Client: The target is a GCN5-related N-acetyltransferase from Haliscomenobacter: MLQHLLTVETALITHRTVVRRFRENDGQNYFKLFQENLDQLESRYPPIVDQIPNQDNIEFFVRQKLAAWLTQTEYCLGVWDKESAVPIGLVRIADIDWSCSKGELYLFLDKTRHQKGIMTEVLQKVIHFVFHQLQLNKLVVRTESDNFAAQRLARKVGFLREGDIRAEYRRPSGEWVDLMIFGLLK

The starting design is a 68-residue minibinder: MRPVGAVLFKDSKGNQYARILYEDGFVRGVRFSVFKKIVPEDKWGEIIILEAKSEDEAMRLMVEIADR

Predicted starting complex, target first:
């Protein structure tokens, strides 16, 4: 139990990004980011969030993620471009089983930022944070079996394939999709 | 990891804090009394120390130190 995790803002500064938990006034910029990426957010498994916030509840969403940090049930990290301070993504460590010291990684990057190595750079820092500050032992990633970019990213940052689950997700179109499961040990 | 910099600031209630930047890019926020234990005063010449007037300025300064 990490009872004395830092009481003042924690951040991870990478070459091109600042990765940190939300602050009270981040909601509107994140709402804009979500709105600009609805197609991606609505179509890919796993969903980055259970329900994409709307204008009316975006500030409540931010407060819920901050509360989850305090209760150690979820660690929601925003990703900002270091130069422009524009939000560009989200990384969540969630579905945490403290008895096994295991968590699941959820990630999303703005569509205009793909294929530039940004999420690799971010995840290298996030994985270190998870293993050394949160003291988890394992991270799990699940992705659609045809999401080759996500699979490549997982392998690049050290995840190993642990299995496939047939017809585990049904797209809104009605199509069944297999999921691939990756694990990374400390 | 070794500290490479710190930004000192006060909140709206006058409490004094430090954000410590480590060489791996990790930032740790602590009270000033804790900062002095982590980085003793005789070691302050070995790192970059700046002061900020607000939390937003503190983050900007942390990024500036990290870019060096």
């Amino acid at each position: 139990m990490l009872q004395h995790l830092l009481t003042v803002e924690t951040a991870l500064i990478t070459h091109r990004t600042v990765v940190r938990r939300f602050r009270e006034n981040d909601g509107q910029n994140y709402f804009k980011l979500f709105q600009e990426n609805l197609d991606q957010l609505e179509s890919r498994y796993p969903p980055i969030v259970d329900q994409i916030p709307n204008q009316d509840n975006i500030e409540f969403f931010v407060r819920q993620k901050l509360a989850a940090w305090l209760t150690q049930t979820e660690y929601c990290l925003g990703v900002w471009d270091k130069e422009s301070a524009v939000p560009i993504g989200l990384v969540r460590i969630a579905d945490i089983d403290w008895s096994c010291s295991k968590g699941e990684l959820y990630l999303f990057l703005d569509k205009t930022r793909h294929q530039k190595g940004i999420m690799t750079e971010v995840l290298q820092k996030v994985i270190h944070f998870v293993f050394h500050q949160l003291q988890l032992n394992k991270l799990v990633v699940r992705t659609e079996s045809d999401n080759f970019a996500a699979q490549r990213l997982a392998r690049k940052v050290g995840f190993l394939r642990e299995g496939d689950i047939r017809a585990e997700y049904r797209r809104p179109s009605g199509e069944w999709v297999d999921l691939m499961i990756f694990g990374l040990l400390k | 990891m070794r500290p490479v910099g710190a930004v000192l600031f006060k909140d709206s209630k006058g409490n004094q804090y430090a954000r410590i930047l480590y060489e791996d890019g990790f930032v740790r926020g602590v009270r000033f009394s804790v900062f002095k234990k982590i980085v003793p005063e005789d070691k302050w010449g070995e790192i970059i120390i700046l002061e900020a007037k607000s939390e937003d300025e503190a983050m900007r300064l942390m990024v500036e130190i990290a870019d060096r």

Where do they meet?

Consultant: All structures and binding outcomes here are computed predictions, and none has been measured. The binder's third strand pairs with a target strand, with G25 and V27 making backbone hydrogen bonds to target I13 and A11. Between them, F26 rests against target T10, L12 and Q133. Around this pairing, binder R19, D56 and D67 form salt bridges with target E9, R23 and K82, respectively.

Client: Call the best design so far the reference, and build each mutant on it. What does V34E do in the first helix?

Consultant: It ranks about the same, so the reference stays. Neither valine nor glutamate keeps a steady contact with the target, which probably explains why the added charge matters so little.

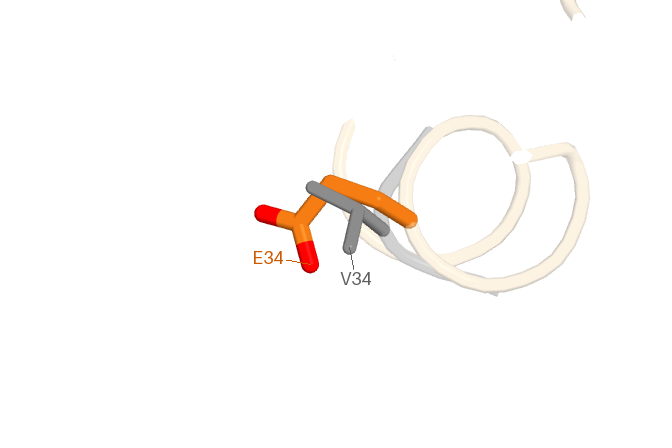
V34E has no target residue near enough to draw; in the close-ups, old side chains are gray, new ones orange and target residues blue. These views use one predicted model apiece and draw its polar contacts as dashes; the discussion ignores those that don't recur across predictions.

Client: What about R19M+F26Y+R28P+M59R?

Consultant: This mutant ranks worse and is dropped. It has no reliable placement, so its contacts are unknown. Methionine cannot keep the salt bridge to target E9, proline may distort the pairing strand, and tyrosine and arginine add polarity at hydrophobic positions. Any of these could contribute.

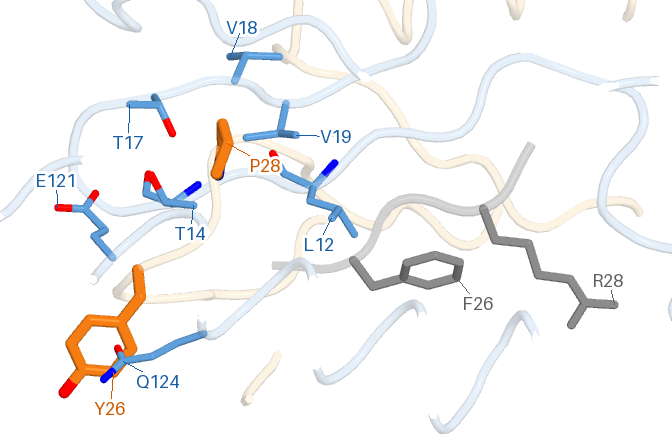
F26Y+R28P is overlaid on the reference pose, with target residues including L12, V18 and Q124.

Client: And R19D alone, in the second strand?

Consultant: Predicted affinity falls, and the reference stands. Arginine pairs with target E9, whereas aspartate brings a like charge, and the mutant cannot be placed with confidence. I infer that the starting design, with its particular set of contacts, relies on that bridge.

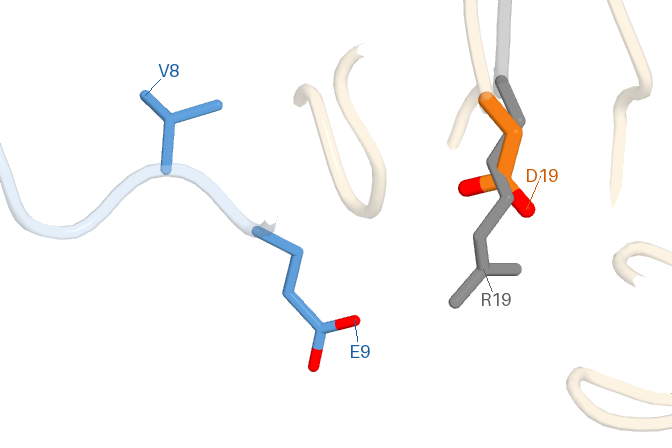
R19D is shown with target V8 and E9.

Client: How does R19G compare?

Consultant: It also underperforms the reference in silico and is set aside. Glycine removes the bridge to target E9 without adding a negative charge, yet the pose is again uncertain. Repulsion alone therefore seems insufficient to explain both results, though glycine may also loosen the strand.

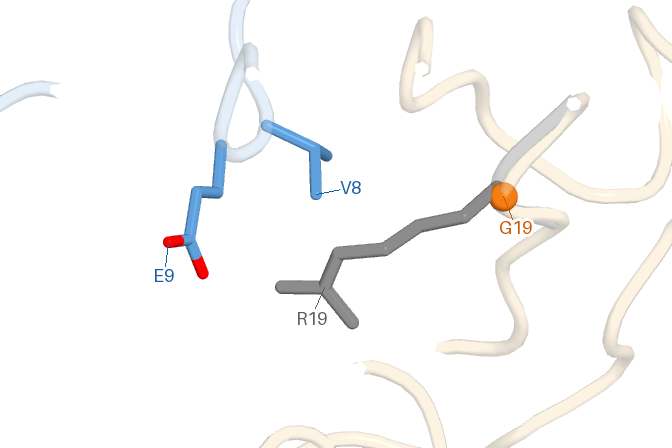
R19G is laid onto the reference pose beside target V8 and E9.

Client: What happens with G25D+R28Q+V34E+D67E?

Consultant: Predicted affinity rises, and this becomes the reference. D25 keeps the backbone bond to target I13, while its new side chain lies against I13 and K125 and forms a salt bridge with that lysine. Q28 grazes target H4 and E9, where arginine had no steady contact. E34 still has no partner, and E67 preserves the bridge to target K82.

Elsewhere, binder G29 gains a backbone bond to target E9, and binder E55 a bridge to target R23. D25 offers an attractive explanation, but its share cannot be separated from the rest.

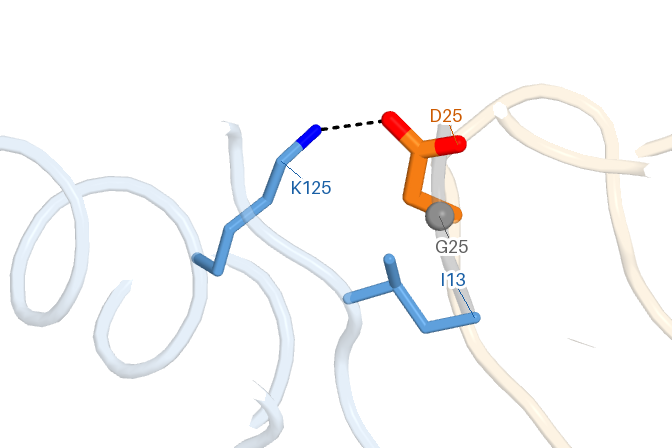
G25D is shown with target I13 and K125.

Client: How about F26I+V27M+Q28D+V63A?

Consultant: It ranks far worse and is discarded, with no dependable pose. In the reference, F26 nestles among target T10, L12, F129 and Q133, V27 covers target A11 and I13, and V63 leans on target K82. Losing the ring, lengthening one valine and shortening the other may spoil that fit. D28 could also put a like charge near target E9.

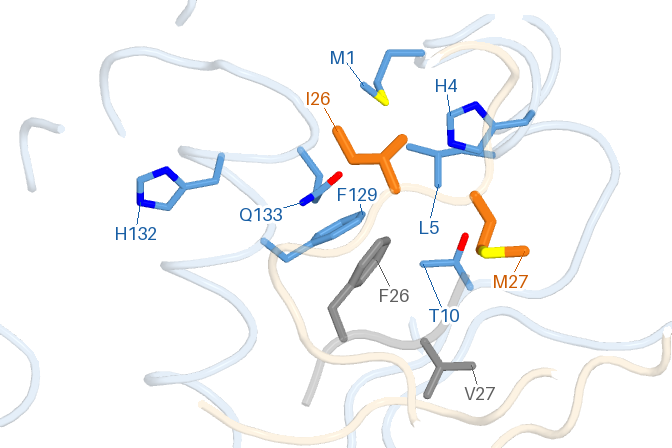
F26I+V27M is overlaid on the reference pose, with target residues including T10, F129 and Q133.

Client: What comes of R31Y+E55Q, in the third strand and third helix?

Consultant: The pair outperforms the reference in silico, and both are carried forward. E55 bridges to target R23 but also sits near the negative E9. Neutral Q55 still hydrogen-bonds to R23 and rests against it, plausibly keeping a useful contact without the repulsion. Y31 brushes target V8, where arginine had no lasting contact. Either replacement, or both, may be responsible.

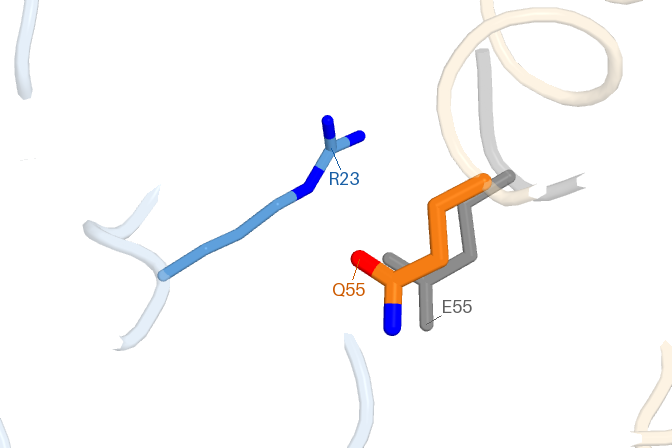
E55Q is shown with target R23.

Client: And D24S+V27T+E34G+V63Y?

Consultant: Predicted affinity falls sharply, so none is kept. In the reference, loop residue D24 hydrogen-bonds to target H128 and K125, and E34 now touches target L5. The mutant has no trustworthy placement. Smaller side chains may weaken those contacts, threonine brings a hydroxyl to the hydrophobic patch at target A11 and I13, and tyrosine may crowd target K82.

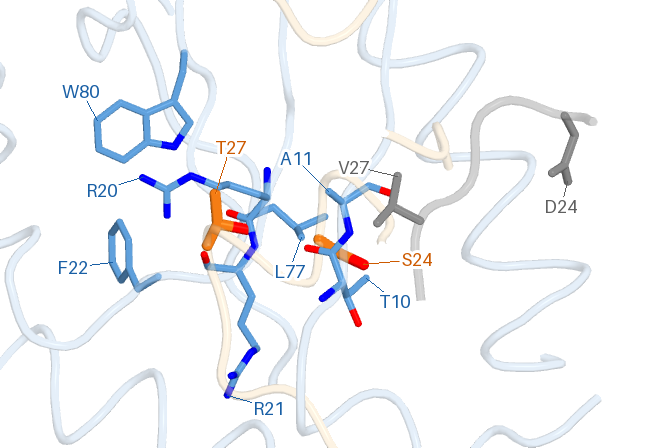
D24S+V27T is laid onto the reference pose, with target residues including T10, A11 and R20.

Client: What does G29H+Q55Y do?

Consultant: It underperforms by a wide margin in silico, leaving the reference unchanged. G29 bonds to the backbone of target E9, and Q55 hydrogen-bonds to target R23. A ring at either position might obstruct that close approach, but without a credible mutant pose I cannot say which matters.

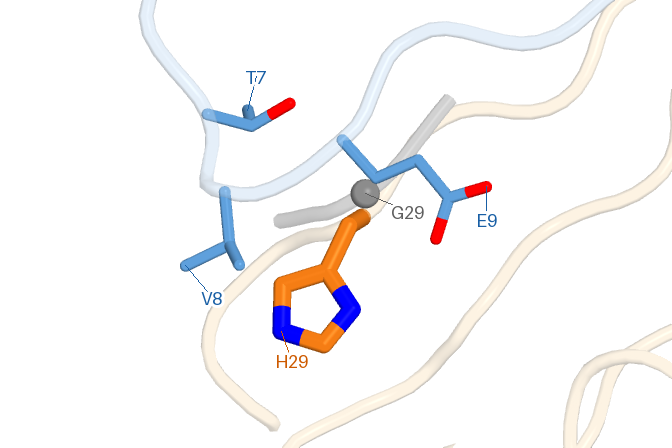
G29H is shown with target T7, V8 and E9.

Client: How does L21E fare, in the second strand?

Consultant: It ranks worse and is not retained. Leucine only skims target I13. Glutamate lies against target R21 and forms a salt bridge with it, but with the binder in a different pose. The new bridge apparently does not make up for leaving the earlier arrangement.

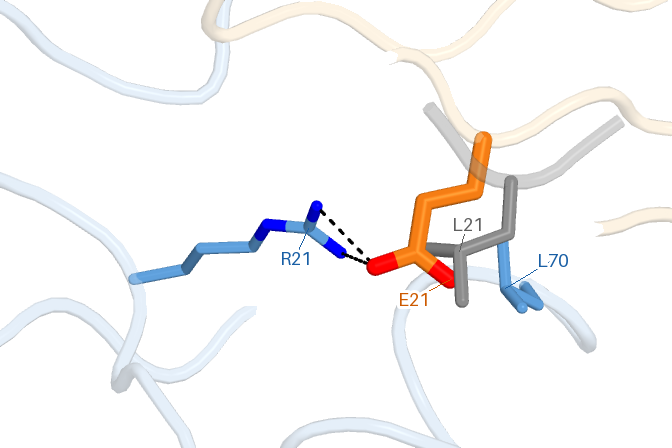
L21E is shown with target R21 and L70, with the reference binder laid onto the new pose.

Client: What about M59K, in the third helix?

Consultant: Predicted affinity falls steeply, so methionine stays. M59 sits against target V18, whereas lysine meets target T7 in an altered pose. The original spot probably suits a nonpolar side chain much better than a charged one.

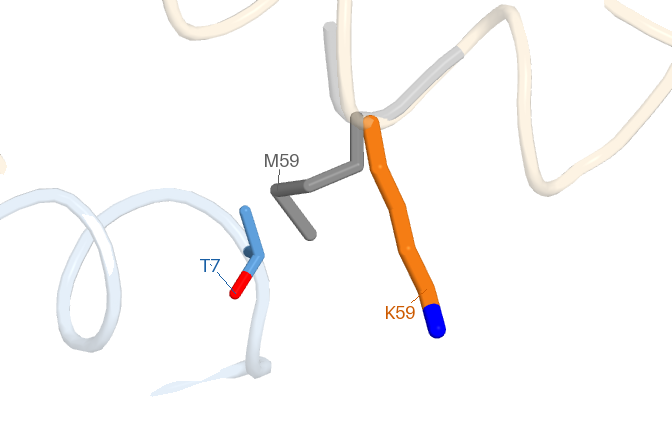
M59K is shown with target T7, with the reference binder laid onto the new pose.

Client: And M59Q?

Consultant: This too ranks far worse than the reference and is dropped. Glutamine is uncharged and similar in length to methionine, yet gives no convincing pose. Together, the two mutants suggest that the contact with target V18 depends on hydrophobic character.

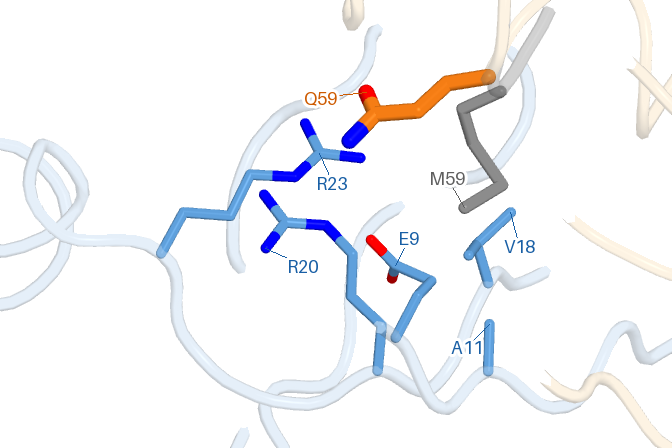
M59Q is overlaid on the reference pose, with target E9, A11, V18, R20 and R23.

Client: What happens with M62E, a turn along that helix?

Consultant: It underperforms heavily in silico, and M62 remains. Methionine makes only glancing contact with target I13, and the mutant's placement is unresolved. So light a contact does not explain the size of the loss. A charge may be costly beside that isoleucine or against the binder's own core.

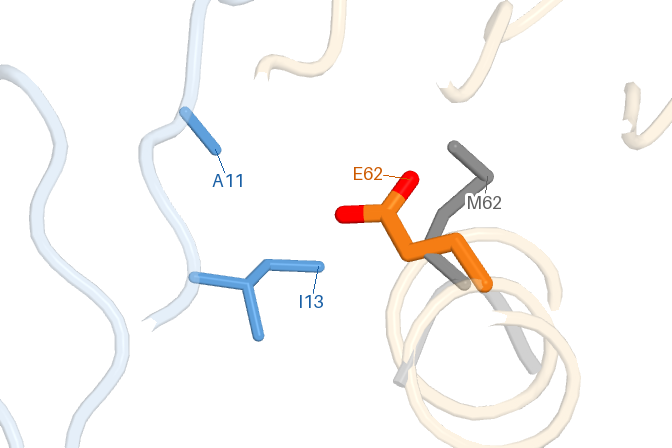
M62E is shown with target A11 and I13.

Client: How about L50R, in the fourth strand?

Consultant: It ranks better and becomes the reference. Neither side chain steadily touches the target, so local contacts give no explanation. Elsewhere, binder Q28 now rests on target T7 and hydrogen-bonds to it, while binder R19 comes near the like charge of target R23. The benefit is presumably indirect.

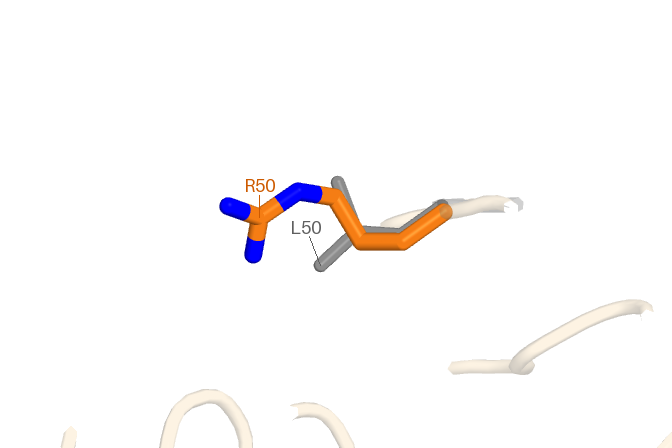
L50R is shown with no target residue close enough to draw.

Client: What does R19D do on this reference?

Consultant: Predicted affinity rises greatly, and the replacement is kept. Here R19 bridges to target E9 but also lies near the positive R23. Aspartate gives up the bridge, removes that like-charge pairing and scarcely reaches E9. Binder D24 also regains its backbone hydrogen bond to target K125.

The same replacement ranks worse in the starting design. My inference is that the contacts added since then make the bridge dispensable, while arginine's approach to R23 has become a liability.

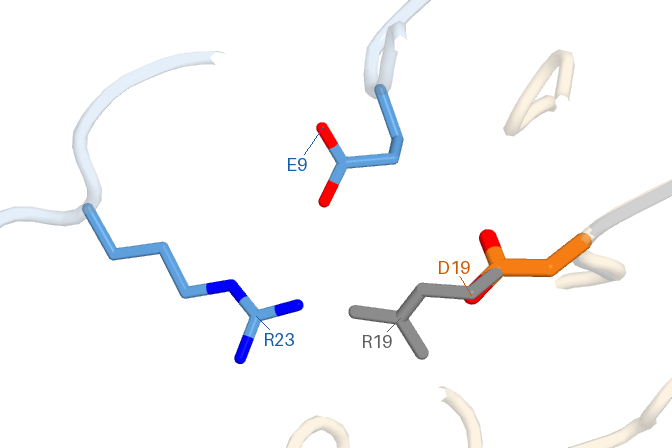
R19D is shown with target E9 and R23.

Client: And Q28E+Q55A?

Consultant: That mutant ranks worse, so both glutamines stay. E28 loses the hydrogen bond and packing with target T7 and only brushes E9, while A55 still touches target R23. Binder Y17 trades its packing on target V8 for a hydrogen bond to T7, G29 loses its backbone bond to V8, and D19 presses against the like-charged E9. Too much negative charge near E9 may be the cause, though the shorter side chain at 55 could contribute.

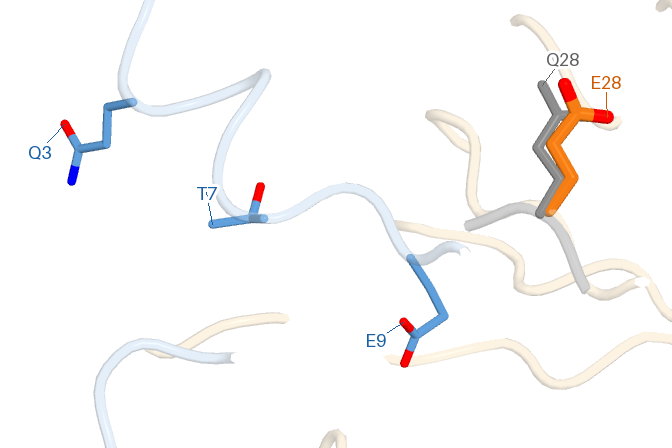
Q28E is shown with target Q3, T7 and E9.

Client: Which design comes out best overall?

Consultant: The one carrying R19D+G25D+R28Q+R31Y+V34E+L50R+E55Q+D67E, which ranks far better than the start and has a confidently predicted interface: MRPVGAVLFKDSKGNQYADILYEDDFVQGVYFSEFKKIVPEDKWGEIIIREAKSQDEAMRLMVEIAER

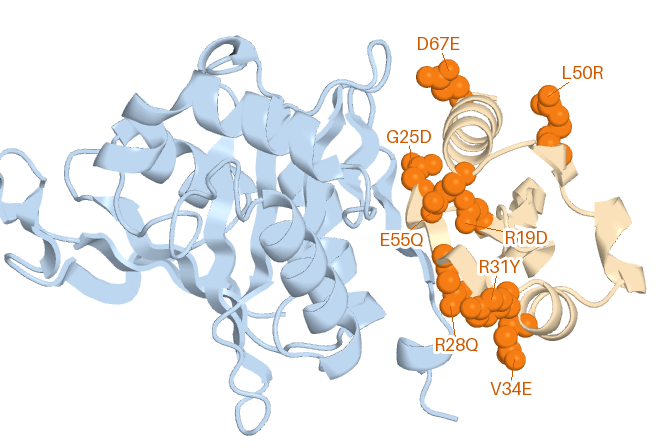
The final complex has the target in pale blue and the binder in pale orange, with side chains that differ from the start as orange spheres.

Client: So what does this target want from a binder?

Consultant: The predictions favor a strand that pairs with target V8, E9, A11 and I13 through binder positions 25, 27 and 29, supported by hydrophobic side chains. Aromatic F26 meets target L12, F129 and Q133, while V27, M59, M62 and A66 cover the patch formed by target A11, I13 and V18. Binder Y17 and Y31 rest on target V8.

Around that center, they favor acidic D25, D56 and E67 opposite target K125, R23 and K82, with D24 hydrogen-bonding to target H128. Neutral Q28 and Q55 suit target T7 and R23, both near the acidic E9. Most of these preferences rest on modelled contacts or grouped replacements.

The clearest things to avoid, from single replacements, are lysine or glutamine at 59 and glutamate at 21 or 62. Bulk at 29 and changes at 26 and 27 are suspect, though never isolated. Position 19 depends on context: the predictions favor arginine in the starting design and aspartate once the other replacements are in place.